# Designing a minibinder against a YraN family protein

The binder covers a surface made of a helical stretch, an exposed strand and the C-terminal tail of the target, a YraN family protein from Reinekea. This surface offers both hydrophobic side chains and backbone groups free to form hydrogen bonds. All structures here are predictions, and effects on binding are computed from them rather than measured.

Target sequence: MTSGHLQTGSASEDIALAHLEEHGLILVDKNVRFKAGEIDLICLDGKELVFVEVRFRKDERFGRAAETVTRAKQRKVIKAAALFLQSNRQWENHIMRFDVIGMNSHHEIEWIKGAFLATV

Starting binder, 67 residues: MTAEERQEFKILLTVLRILIQQNSPEAQPEIEKVVQRIADLAKSEGYKQLYKELIGNDELVAKFFLQ

Structure prediction before any mutation:
């Protein structure tokens, strides 16, 4: 695990994962990186495979997490998810979902399920 | 065909599978976009062979190209 101010996202990811696990999700992988993009967390929610983007924002009001994930970032996450599935074919028949967890400096969490669809 | 072009094509097919499995009204416009993008790429000779190879191994995806 890396730490530091430039890697506040790693601490945020750990807190986000704990929140997801409290709600019954099971960690599959974390910090999955490809040249085309990266995925913060991959979890199993029943029969759904969930790709999670974790967003840390100082001083941001609750409810803005989904709006901070640009279409360009969404496409990078989607490309990384596709590459993950190509290398992990055991998941290929699961329903896929893309979630966003927003978090502020007070560790208040906004969890947006199905925040965006796969797209080109 | 470059390795990047092959990877892009494989990514498009995987995205299409994701959308088909979601089976929701919101996914339908995205399915149409992906199908069109794949059809456009498949017009080139290099992609035609890859298309036949990859689509033939995925019956769920193949039904959207045999209309």
């Amino acid at each position: 695990m890396t730490s530091g101010h430039l890697q506040t996202g790693s601490a945020s990811e750990d807190i986000a994962l704990a929140h997801l696990e409290e709600h019954g999700l099971i960690l599959v992988d974390k910090n999955v990186r490809f040249k085309a993009g990266e995925i913060d967390l991959i979890c199993l929610d029943g029969k759904e495979l969930v790709f999670v983007e974790v967003r840390f924002r100082k001083d941001e009001r609750f409810g803005r997490a989904a709006e901070t994930v640009t279409r360009a970032k969404q496409r990078k996450v989607i490309k990384a998810a596709a590459l993950f599935l190509q290398s992990n074919r055991q998941w290929e028949n699961h329903i896929m979902r893309f979630d966003v967890i927003g978090m502020n400096s007070h560790h208040e969490i906004e969890w947006i399920k199905g925040a965006f669809l796969a797209t080109v | 065909m470059t390795a990047e072009e092959r990877q892009e094509f494989k990514i498009l097919l995987t995205v299409l599978r994701i959308l088909i499995q979601q089976n929701s009204p919101e996914a339908q416009p995205e399915i149409e976009k992906v199908v069109q993008r794949i059809a456009d790429l498949a017009k080139s000779e290099g992609y035609k062979q890859l298309y036949k190879e990859l689509i033939g191994n995925d019956e769920l995806v193949a039904k959207f190209f045999l209309q």

The binder's first helix runs from target Leu83 and Gln86, past Glu92 and Met96, to Ala118, while its second helix meets target Thr119 and Val120. Each mutant changes the binder and is compared with the parent, the best design so far.

## 1. Q7L+L19Y

With Q7L+L19Y, predicted affinity falls sharply. In the parent, binder Gln7 rests on target Leu83 and binder Leu19 on target Ala118. The mutant cannot be placed reliably, so its contacts are unknown, though tyrosine may be too bulky beside the tail.

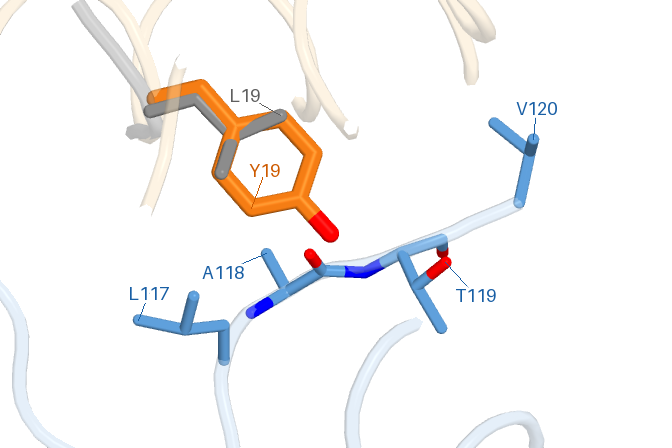
L19Y overlaid on the parent's pose near target Ala118, with the old side chain gray, the new one orange and target residues blue. Here and below, any dashes link polar atoms that lie close in one sampled model; the text follows the consensus of the predictions, so the two can differ.

## 2. R17K+A27R

The calculation strongly disfavors R17K+A27R. Binder Arg17 hydrogen-bonds to target Asn93 and the Glu92 backbone, while binder Ala27 grazes target Leu117. No dependable pose emerges. Lysine keeps the charge but lacks arginine's branched hydrogen-bonding tip, although the larger residue at 27 could equally be responsible.

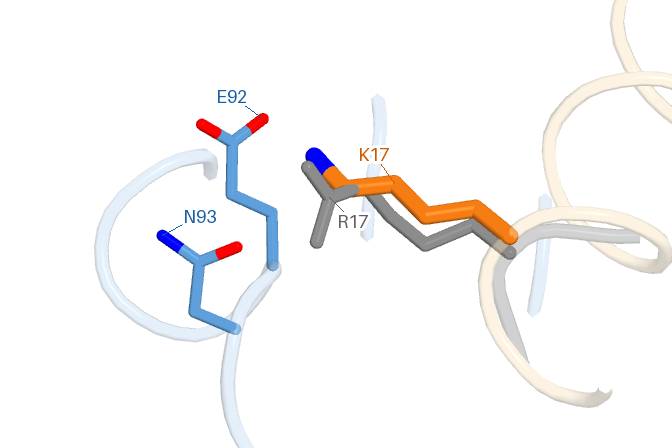
R17K beside target Glu92 and Asn93.

## 3. V15N+R37F

V15N+R37F also brings a large fall in predicted affinity. Binder Val15 lightly touches target Ile78, Ala118 and Thr119, and binder Arg37 brushes target Val120. The mutant's placement is uncertain, but polar asparagine plausibly suits these mostly nonpolar surroundings poorly.

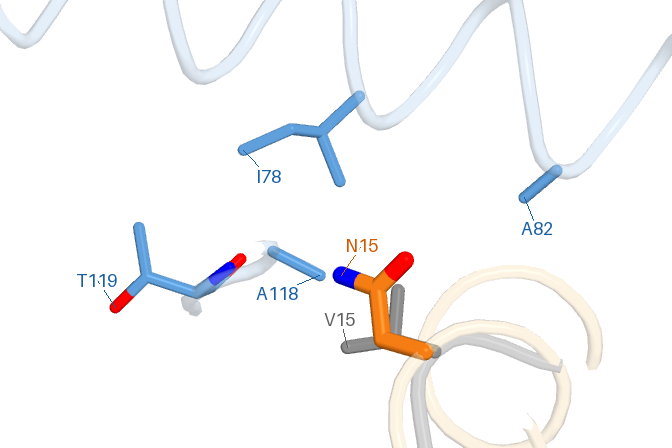
V15N overlaid on the parent's pose near target Ile78, Ala118 and Thr119.

## 4. L19Q+S24R

Predicted affinity rises with L19Q+S24R. Binder Gln19 keeps leucine's contact with target Ala118 and adds a hydrogen bond to its backbone. In the binder's loop, Ser24 had no lasting contact, whereas Arg24 lies against target Leu117 and bonds to the Gly114 backbone.

Long side chains with polar tips can pack and bond at once, which may outweigh the lost hydrogen bond from binder Glu30 to target Thr119. Both changes enter the parent.

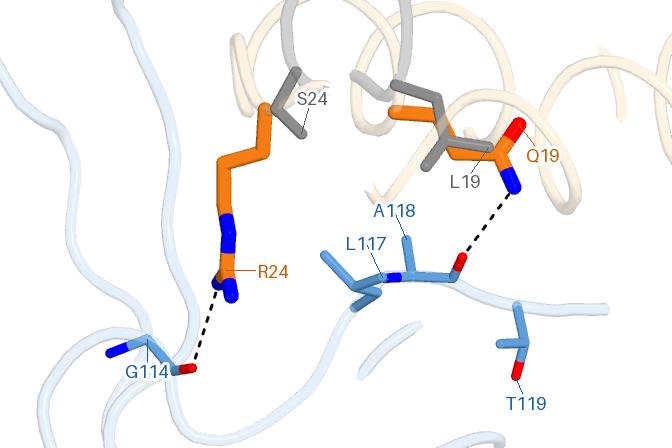
L19Q+S24R with target Gly114, Leu117 and Ala118.

## 5. V15Y+Q19L

V15Y+Q19L leaves predicted affinity about level. Binder Tyr15 extends valine's contacts with target Ile78 and Val120 to Lys79 and Ala82, while Leu19 gives up the bond to target Ala118. Gain and loss may cancel, and the parent stays.

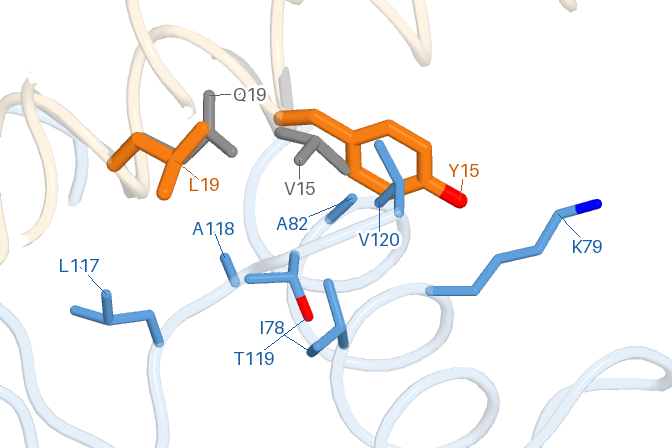
V15Y+Q19L among target Ile78, Lys79, Ala82, Ala118 and Val120.

## 6. K10Q+V34Y

The calculation is essentially indifferent to K10Q+V34Y. Binder residue 10 bonds to target Gln86 through its backbone, so glutamine serves as lysine did. Binder Tyr34 still touches target Val120 and adds a bond to its backbone, but binder Leu12 loses contact there.

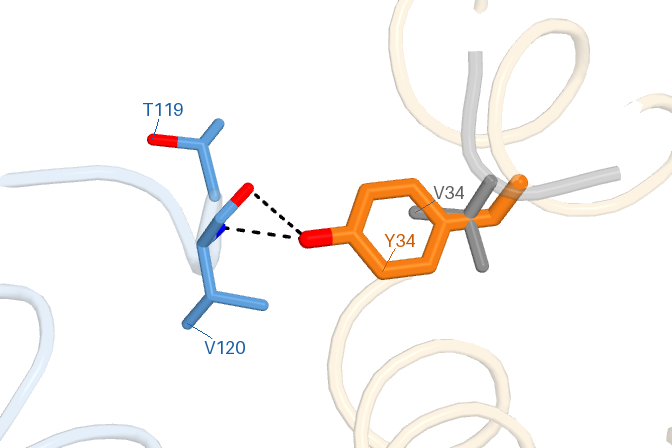
V34Y near target Thr119 and Val120.

## 7. Q21R+A42I

Q21R+A42I is strongly favored by the calculation. Like glutamine, binder Arg21 lies against target Asn93, His94 and Met96 and hydrogen-bonds to their backbones, though the bond to the Glu92 backbone goes. Binder residue 42 makes no persistent target contact before or after, and binder Lys10 now leans on target Gln86.

These contacts do not explain so large a gain. Arginine's charge may suit nearby target Glu92, or isoleucine may steady the binder's second helix. Both changes are carried forward.

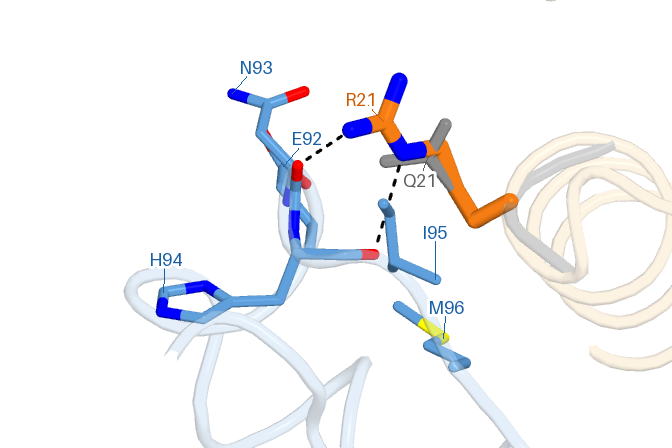
Q21R along target Glu92, Asn93, His94 and Met96.

## 8. V34T+R37E

Predicted affinity hardly moves with V34T+R37E. Binder Thr34, shaped much like valine, keeps the contact with target Val120. Binder residue 37 only skims Val120 with either charge, which may be why the reversal is tolerated.

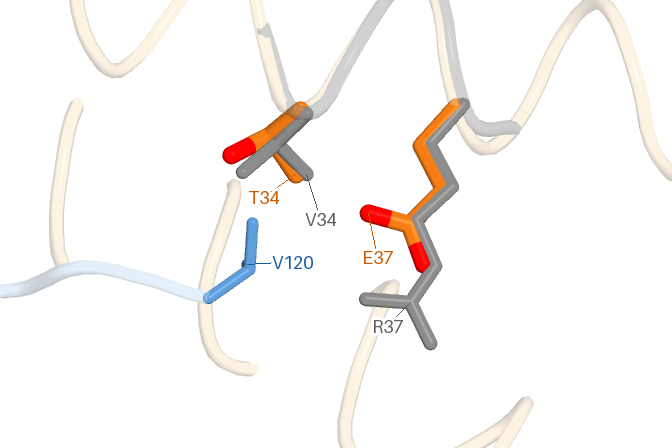
V34T+R37E beside target Val120.

## 9. R17H+E26I

Under R17H+E26I, predicted affinity drops steeply. Binder His17 retains arginine's contacts with target Glu92 but loses the bond to Asn93. Binder Ile26 sits more fully on target Leu117 than glutamate did, while binder Gln22 leaves target Phe98. Together with mutant 2, this hints that arginine's reach and bonding geometry matter, although neither mutant isolates position 17.

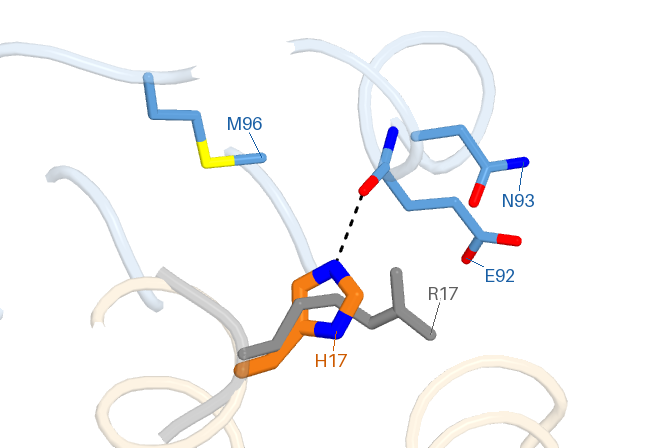
R17H near target Glu92, Asn93 and Met96.

## 10. I11F+R24F

I11F+R24F makes little difference to predicted affinity. Binder Phe11 trades isoleucine's contact with target Leu83 for Ile78, Lys79, Ala82 and Val120. Binder Phe24 covers target Phe116 and Leu117 but cannot bond to Gly114. The added packing may offset lost polar contacts, including a salt bridge from binder Glu8 to target Lys79.

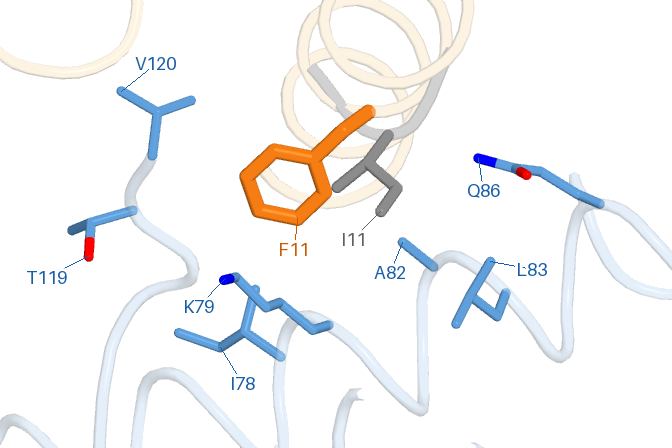
I11F among target Ile78, Lys79, Ala82, Leu83 and Val120.

## 11. R24Y+R37Y

The calculation weighs heavily against R24Y+R37Y. The changes remove the arginine that engages target Gly114 and Leu117 and the one at the edge of target Val120. Without a trustworthy pose the cause is unclear, but mutant 3 also fared badly with an aromatic residue at binder position 37.

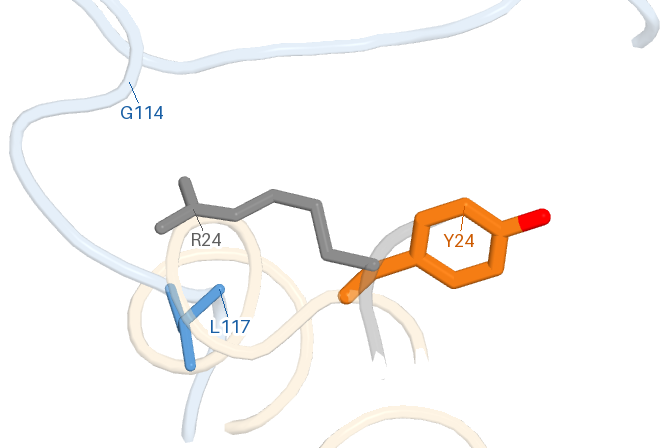
R24Y overlaid on the parent's pose near target Gly114 and Leu117.

## 12. R24F+E30D

A large loss of predicted affinity follows R24F+E30D. Binder Phe24 keeps target Leu117 but loses Gly114. Binder Asp30 retains glutamate's contact with target Thr119 and adds a hydrogen bond, while binder Arg17 loses its bond to the target Glu92 backbone. Since Phe24 was tolerated in mutant 10, either the shorter acid is costly or Phe11 compensated there.

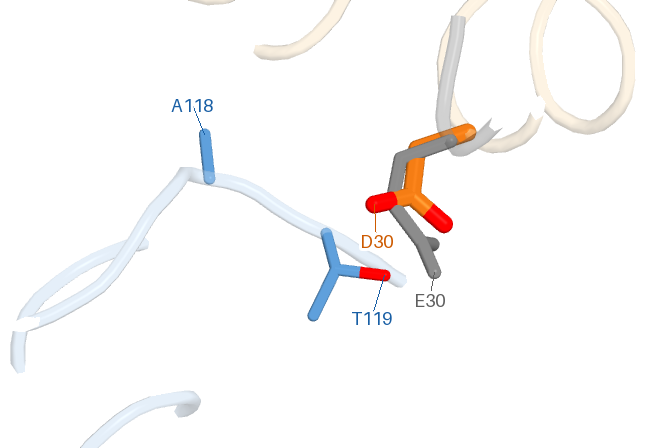
E30D beside target Ala118 and Thr119.

## 13. R21N+V34W

Predicted affinity falls with R21N+V34W. The shorter binder Asn21 bonds to the target Glu92 backbone instead of those of Asn93 and His94, and no longer rests on Asn93. Binder Trp34 keeps valine's contact with target Val120, but binder Leu12 and Val15 lose theirs, suggesting crowding.

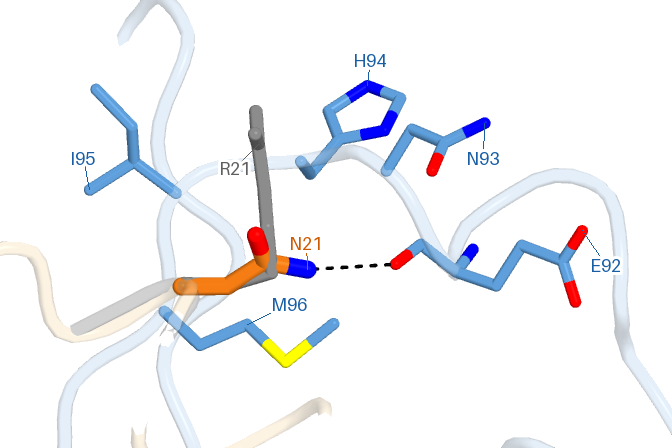
R21N along target Glu92, Asn93, His94 and Met96.

## 14. Q22I+V34W

Q22I+V34W is disfavored by the calculation. Binder Ile22 keeps target Leu117 but loses glutamine's contact with Phe98 and its bond to the Ala118 backbone. With Trp34 present, binder Leu12 and Val15 again leave target Val120, so either change could be at fault.

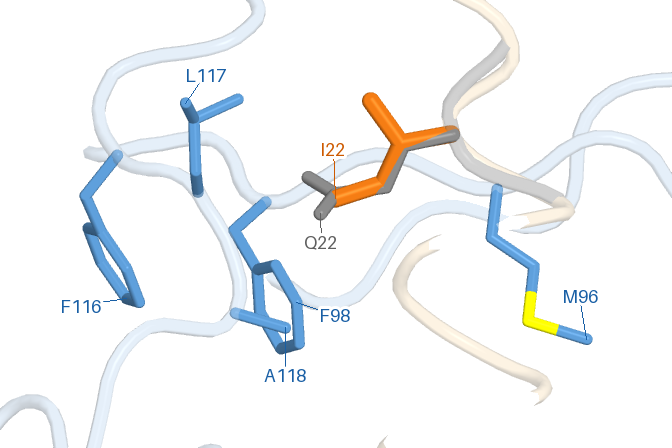
Q22I near target Phe98, Leu117 and Ala118.

## 15. R21N+R24P

R21N+R24P greatly lowers predicted affinity. Binder Asn21 bonds to the target Glu92 and Met96 backbones but loses arginine's packing along Asn93, His94 and Met96. Binder Pro24 touches target Leu117 without bonding to Gly114. The design probably loses grip on both strand and tail, and proline may also constrain the binder's loop.

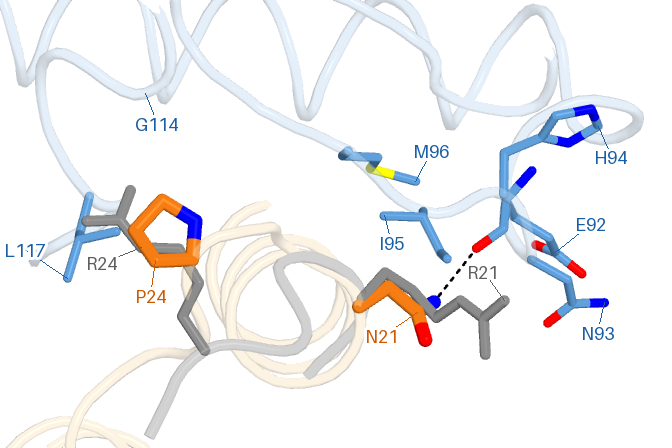
R21N+R24P with target Glu92, Met96, Gly114 and Leu117.

## 16. E8D+Q22L

With E8D+Q22L, predicted affinity is roughly unchanged. Binder Asp8 loses glutamate's salt bridge to target Lys79. Binder Leu22 gives up the bond to target Ala118 but keeps Phe98 and Leu117 and adds Met96. Unlike Ile22, it reaches across this hydrophobic patch, which may make up for the losses.

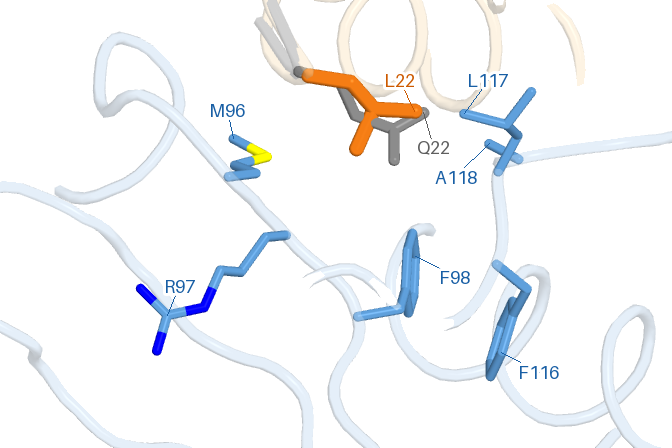
Q22L among target Met96, Phe98 and Leu117.

## 17. I18Y+Q19K

The calculation strongly disfavors I18Y+Q19K. Binder Ile18 nestles among target Ala81, Ala82, Leu85, Met96 and Phe98, and binder Gln19 bonds to target Ala118. The mutant has no reliable pose. Tyrosine may overfill this hydrophobic site, though lysine may contribute too.

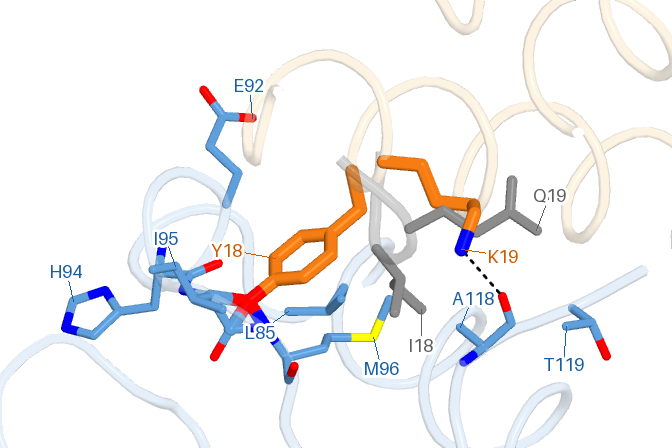
I18Y+Q19K near target Leu85, Met96 and Ala118.

## What the target wants

The best design is mutant 7, which carries L19Q+Q21R+S24R+A42I. Its interface is modelled with confidence, and its predicted affinity is far above that of the start.

Final binder: MTAEERQEFKILLTVLRIQIRQNRPEAQPEIEKVVQRIADLIKSEGYKQLYKELIGNDELVAKFFLQ

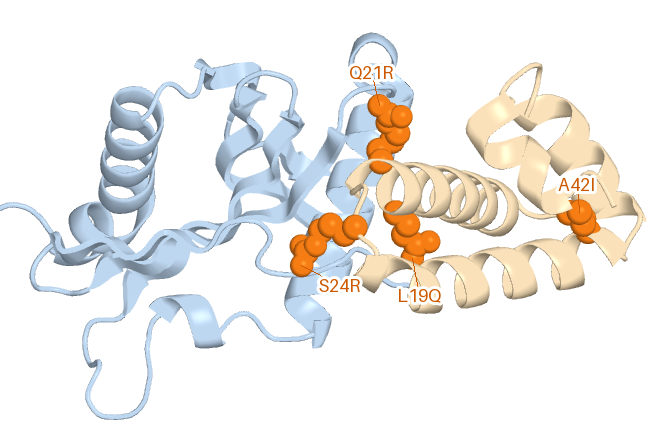
The final complex, with the target pale blue, the binder pale orange and side chains that differ from the start as orange spheres.

Because changes came in pairs, preferences at single positions are inferences. The predictions favor a hydrophobic center, with binder Ile18 against target Leu85, Met96 and Phe98, flanked by nonpolar residues at 11 and 15, where aromatics can be accommodated.

Around this center they favor long side chains that both pack and bond to the target's backbone: binder Arg17 and Arg21 along target Glu92 to Met96, Gln19 at target Ala118, and Arg24 at target Gly114 and Leu117. Binder position 22 appears to need contact with target Phe98, which glutamine or leucine supplies. Against target Val120, binder position 34 accepts valine, threonine or tyrosine.

The predictions argue against shortening binder residues 17, 21 or 30, and against asparagine at 15, tyrosine at 18 or 19, proline at 24, tryptophan at 34 and aromatics at 37.